Designing a nanobody against a bacterial PqqD family protein

Target sequence: MENKRNPMRKQDLVWREVDGEVVILTSDNKLMHVLNDVGSRIWTLLDGEHDLAAIAAIISTEYGEAEDTIKKDLVEHLEKLRQLNLLEE

Starting nanobody (VHH): QVQLVESGGGLVQAGGSLRLSCAASGRTSSIYAMGWFRQAQGKEREFVATIDRGGAIRYYTNSVKGRFTISRDDATNTVYLQMNSLKPEDTAIYYCAAKDDSVWPYPYLEEEYDYWGQGTQVTVSS

Computed backbone of the complex, before any changes:
Amino acid sequence: MENKRNPMRKQDLVWREVDGEVVILTSDNKLMHVLNDVGSRIWTLLDGEHDLAAIAAIISTEYGEAEDTIKKDLVEHLEKLRQLNLLEE
Amino acid sequence: QVQLVESGGGLVQAGGSLRLSCAASGRTSSIYAMGWFRQAQGKEREFVATIDRGGAIRYYTNSVKGRFTISRDDATNTVYLQMNSLKPEDTAIYYCAAKDDSVWPYPYLEEEYDYWGQGTQVTVSS
């Protein structure tokens, strides 16, 4: 079975942007995840409306990096977010 | 193996700042994440902050929110903890820790870390 669903951040997370960086609080407010500049931009695109290729194209355009390089880094980044239970399944 | 050496601890008055450093040596190419834990006298060691390879994601315990910043220099395999607005409750031995495995579902648990430094004392006086 092939899963083609666009990546989406979990809907019940509390998060906000502080000084250009996304800050995500766990439900118990004991831990704080802080994403760097590029990771924060990716986070805003995890809205269920963009597939991997679309996200990579946007980031490539905005940051001036080759799309293939971005796609590889994006896959790794999304896997980290999944391990942290920050993405919808 | 990997050896971790902390430095930068000391005595500082409340409201002051310190910068801790942790230099990694040995088989450092395998290090996936580095972080800081601390242990106050009579308490269990607790998570402070950790940073992944490349600095894409940083983690902090809530009690240091907005006061501590973790950063990393991959060229020197060194992690830093900038501690601002220090409070007496920040007094502890601070330990550097490193993880050499990319599976990290709980980056704040000390069990996830494979290597540990000897600790550096931070004392915040009122």

The site on the target combines strand residues (E21, L25 and L31 to L35), loop residues (N29, K30, N36) and helix residues (G39, H77, K80, L81, Q83, L84). Numbering runs sequentially along each chain, not by an antibody scheme, and residues belong to the nanobody unless marked as the target's.

All structures and effects on binding described here are computed, not measured. Each step is compared with the baseline, the best design so far. The starting nanobody has no reliable modelled position on the target.

1. What does Y59->G do in CDR2? It is predicted to be strongly beneficial, and it becomes the baseline. The nanobody now settles on the target, with G59 just grazing target M32 and H33. Glycine offers almost no contact of its own, so the gain probably comes from removing a ring that fits poorly there.

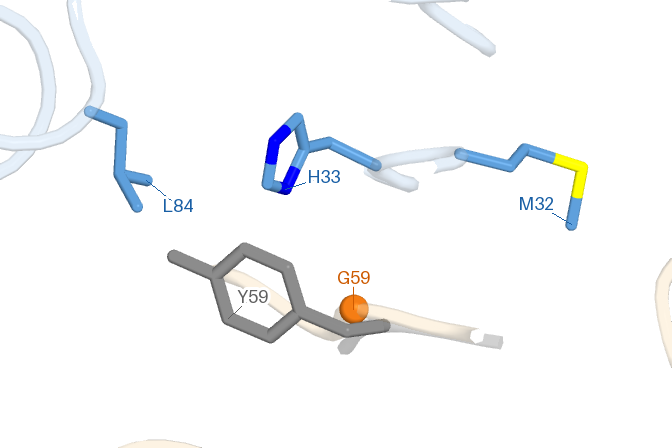
Y59->G near target M32, H33 and L84, with the old side chain in gray, the new one in orange and target residues in blue. Dashes in these pictures mark polar contacts in a single prediction; the description keeps to bonds found in a majority of the models.

2. What follows from Y32->D + P105->A, in CDR1 and CDR3? The modelled interface improves, and both changes carry forward. Y32 rests against target K80, whereas D32 forms a salt bridge with it. Position 105 only brushes target Q83, before and after. The new charge pair is the likelier cause, though it is not tested alone.

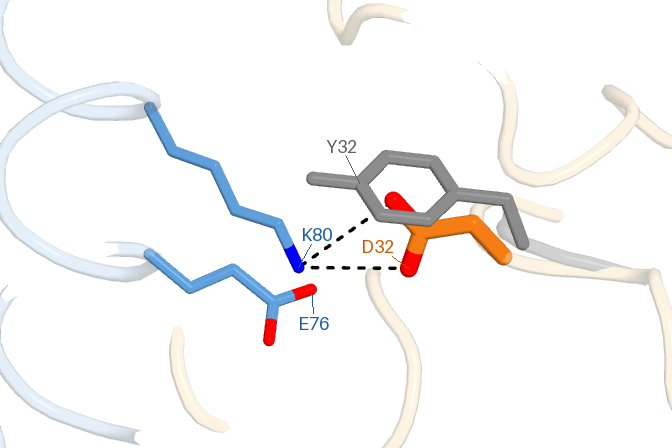
Y32->D beside target E76 and K80.

3. How does D52->E + G59->K fare in CDR2? The pair is predicted to destabilize the complex severely. No dependable pose remains, so the salt bridge from D52 to target K80 cannot be traced. A long, charged lysine may crowd position 59, or glutamate may misplace the acid at 52.

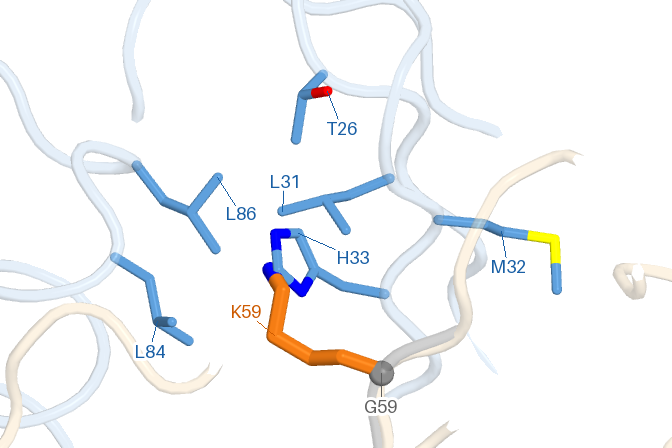
G59->K, laid onto the baseline's pose, among target T26, L31, M32, H33, L84 and L86.

4. What about G59->V + P107->D, in CDR2 and CDR3? This is predicted to be neutral, and the baseline stays. V59 packs against target L31, H33 and L84, and framework N62 gains target N29. However, D107 gives up proline's contact with target L84, and Y108 loses its hydrogen bond and packing with target H33. Gains and losses may cancel.

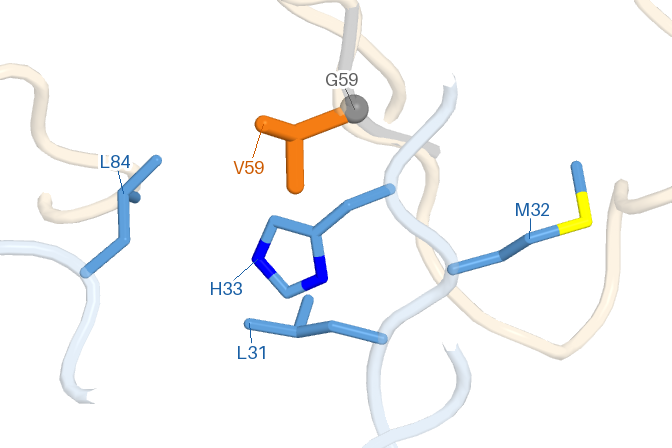
G59->V near target L31, M32, H33 and L84.

5. What is the effect of R58->Y + P107->T, in the same two loops? It is predicted to be harmful. Y58 keeps the backbone hydrogen bond and packing with target V34, but arginine's salt bridge to target E21 becomes an ordinary hydrogen bond. T107 and I57 both lose target L84. Either the missing charge pair or the thinner nonpolar packing could be responsible.

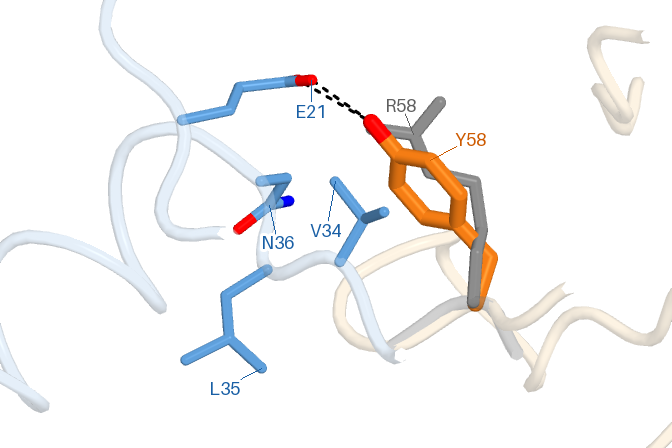
R58->Y with target E21, V34, L35 and N36.

6. Where does G59->Y + Y106->G, again in CDR2 and CDR3, lead? The modelled interface deteriorates. Y59 lies against target H33 and L84, while Y108 loses H33 and I57 loses L84, suggesting that the ring displaces its neighbours. Position 106 also trades packing on target Q83 for a faint touch of L84.

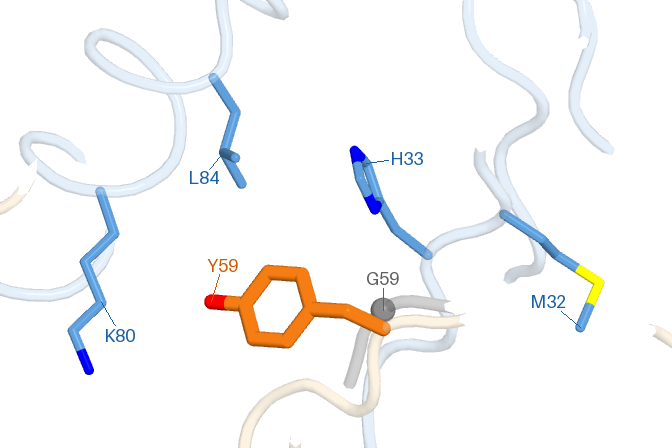
G59->Y among target M32, H33, K80 and L84.

7. And G59->Y + D101->S, with a different CDR3 change? This is predicted to be strongly deleterious. Neither residue at 101 holds a steady target contact. Y59 again occupies target H33 and L84, and Y108 loses both, although W104 gains a backbone hydrogen bond to target Q83. Crowding is plausible, but the contacts do not fully explain the size of the drop.

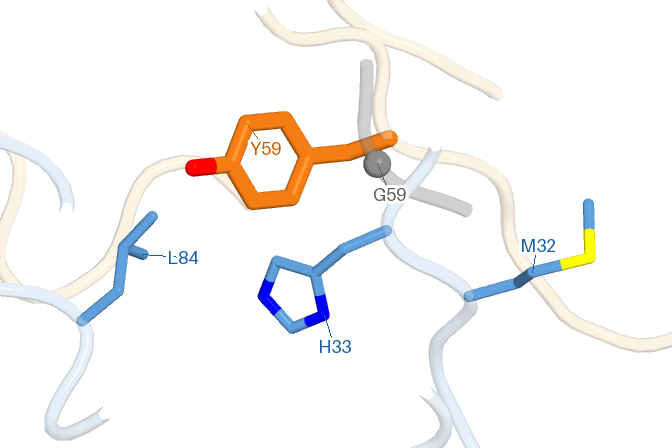
G59->Y next to target M32, H33 and L84.

8. What comes of D52->E + R58->K, which preserves both CDR2 charges? It is predicted to be very harmful. E52 still forms a salt bridge with target K80 and also packs against it. K58 retains only the backbone bond to target V34, losing the packing there and the bridge to target E21. Arginine's reach and flat guanidinium group probably matter, although E52 may share the cost.

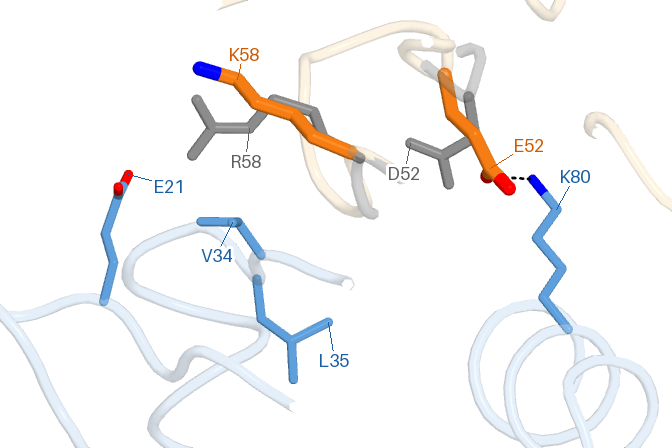
D52->E + R58->K with target E21, V34, L35 and K80.

9. How does the complex respond to P107->S + Y108->S in CDR3? The changes are predicted to destabilize it. Both positions lose target L84, and S108 keeps only target L31. Y106 takes over hydrogen bonding and packing with target H33, apparently without making up the difference. Small polar serines are poor partners for a leucine surface.

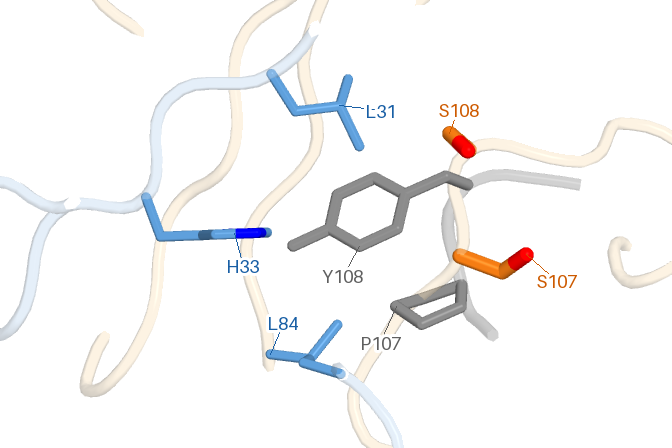
P107->S + Y108->S near target L31, H33 and L84.

10. What does A56->I + G59->N do in CDR2? It is predicted to be helpful, and both changes enter the baseline. I56 keeps the backbone hydrogen bond to target N36 and adds packing against it. N59 hydrogen-bonds to target H33 and packs on H33 and L84, while Y108 releases H33 and I57 releases L84. A compact amide seems to suit the histidine, but the credit cannot be divided between the changes.

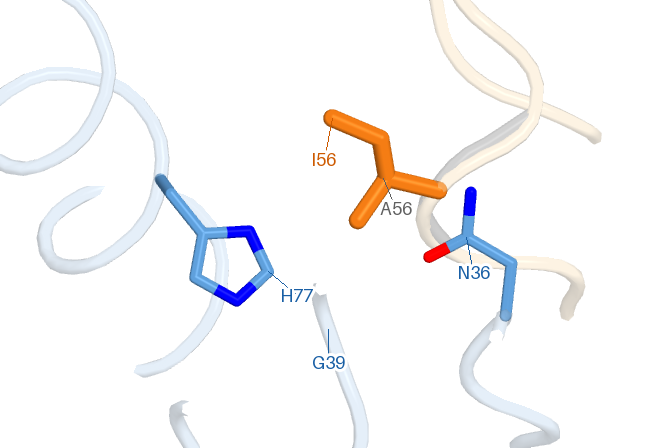
A56->I beside target N36, G39 and H77.

11. What happens with N59->Y alone? The modelled interface deteriorates sharply. Y59 touches target L31 and H33 but lacks asparagine's hydrogen bond and its contact with target L84. In CDR3, Y106 loses target Q83 and Y108 loses L84. This single change supports the inference that the ring is too bulky here.

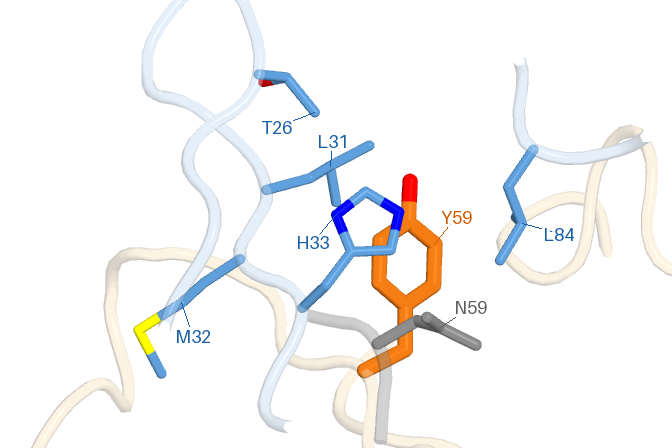
N59->Y among target T26, L31, M32, H33 and L84.

12. What about Y106->G by itself in CDR3? It is predicted to be harmless, with no gain, so the baseline keeps Y106. Packing on target Q83 disappears, as does the contact of N59 with target L84. The ring at 106 appears dispensable, which points toward Y59 as the problem in step 6.

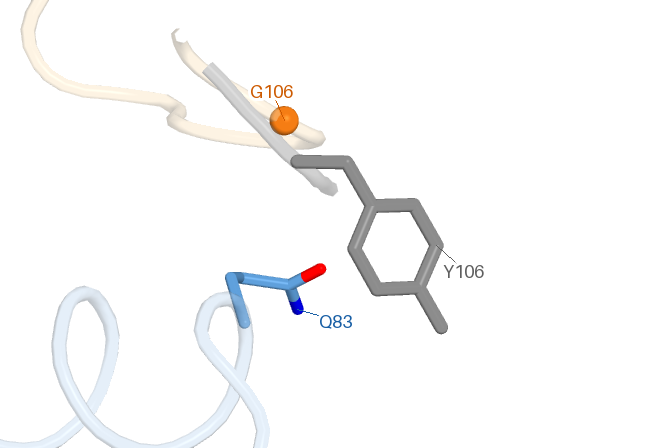
Y106->G near target Q83.

13. How does Y106->G + Y108->E fare in that loop? It is predicted to be neutral and is not kept. G106 again leaves target Q83. E108 still packs on target L31 but loses L84, which N59 also leaves and I57 regains. With N59 present, the ring at 108 seems replaceable, perhaps because P107 and I57 still cover that leucine.

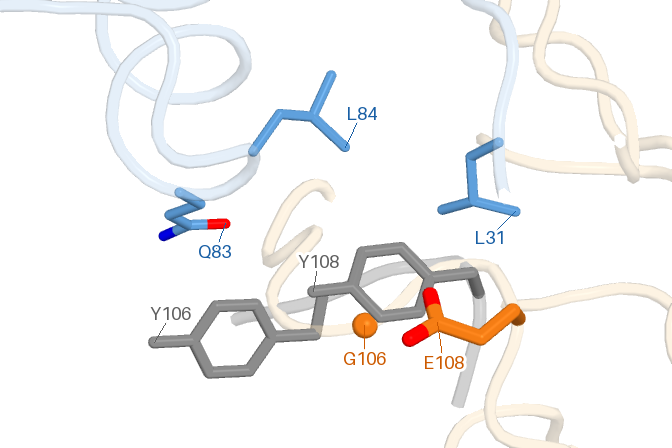
Y106->G + Y108->E with target L31, Q83 and L84.

14. What follows from D52->Y + A105->F, in CDR2 and CDR3? The pair is predicted to be highly deleterious. Y52 packs on target K80 but cannot form the salt bridge, and I57 loses K80. F105 gains a backbone hydrogen bond to target Q83, while N59 and Y108 lose target L84. The missing acid is a likely cause, though either new ring could disturb the fit.

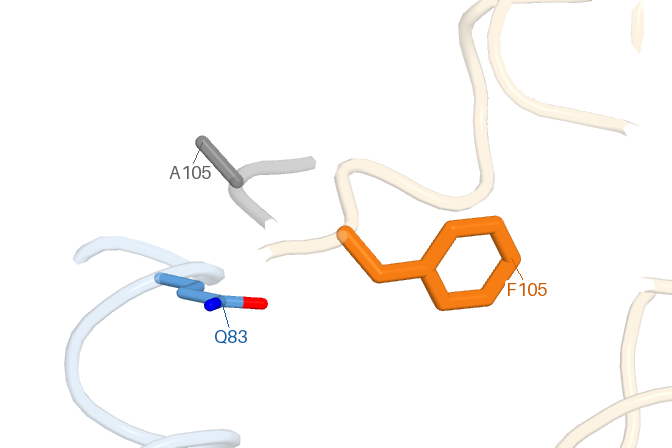
A105->F beside target Q83.

15. What is the effect of I56->T + V103->N, also in CDR2 and CDR3? It is predicted to destabilize the complex. T56 keeps both interactions with target N36 and adds target H77, while N103, unlike valine, grazes target Q83. I57 and W104 replace N59 and Y108 on target L84, Y106 leaves Q83, and D32 comes close to target E76. Repulsion between those two acids may contribute.

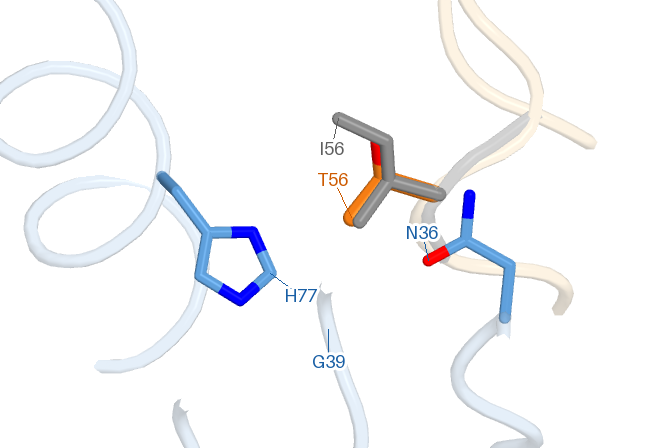
I56->T near target N36, G39 and H77.

16. What does R53->Y + I56->F do in CDR2? It is predicted to be harmful. Position 53 has no stable target contact either way. F56 keeps the interactions with target N36 and also reaches target V38, while I57 replaces N59 on target L84. These contacts do not explain the decline.

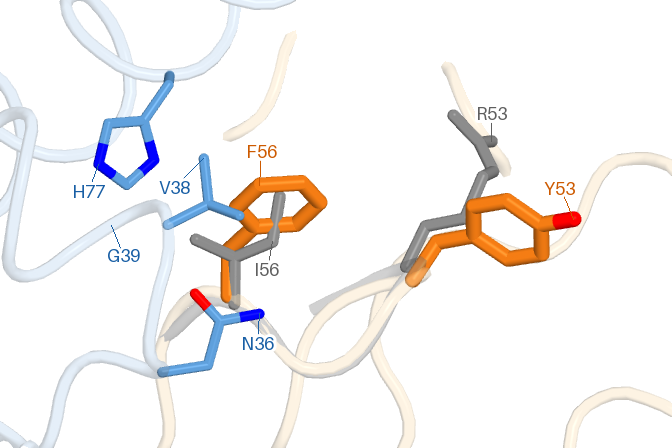
R53->Y + I56->F with target N36, V38, G39 and H77.

The best design overall is the baseline from step 10, which differs from the start by Y32->D + A56->I + Y59->N + P105->A. Its modelled interface is greatly improved and confidently placed.

Final nanobody: QVQLVESGGGLVQAGGSLRLSCAASGRTSSIDAMGWFRQAQGKEREFVATIDRGGIIRNYTNSVKGRFTISRDDATNTVYLQMNSLKPEDTAIYYCAAKDDSVWAYPYLEEEYDYWGQGTQVTVSS

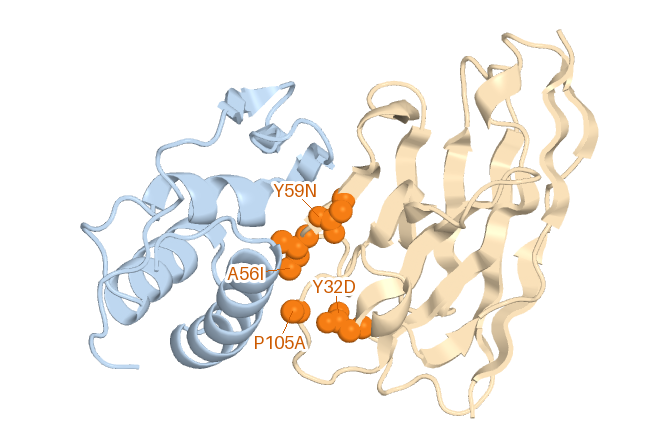
The final complex, with the target in pale blue, the nanobody in pale orange and side chains that differ from the start as orange spheres.

The predictions favor a binder that lays CDR2 and the adjoining framework along the target's strand. Backbone hydrogen bonds join I56, R58, Y60 and N62 to target N36, V34, M32 and K30, respectively. Around them, I57 packs on target L35, H77 and K80, F47 on target L31, and K65 on target M32, although these three are never varied.

They also favor matched charges: aspartates at 32 and 52 for target K80, and arginine at 58 for target E21. Position 59 suits a compact residue, with asparagine able to hydrogen-bond to target H33. Isoleucine is the best-supported choice at 56. In CDR3, proline at 107 covers target L84, a contact that none of its replacements keeps, whereas the tyrosines at 106 and 108 look less essential in the final design.

The clearest thing to avoid is tyrosine at 59. On the weaker evidence of paired changes, the predictions also disfavor lysine there, replacing D52 or R58 even with the same charge, and putting serine at both 107 and 108.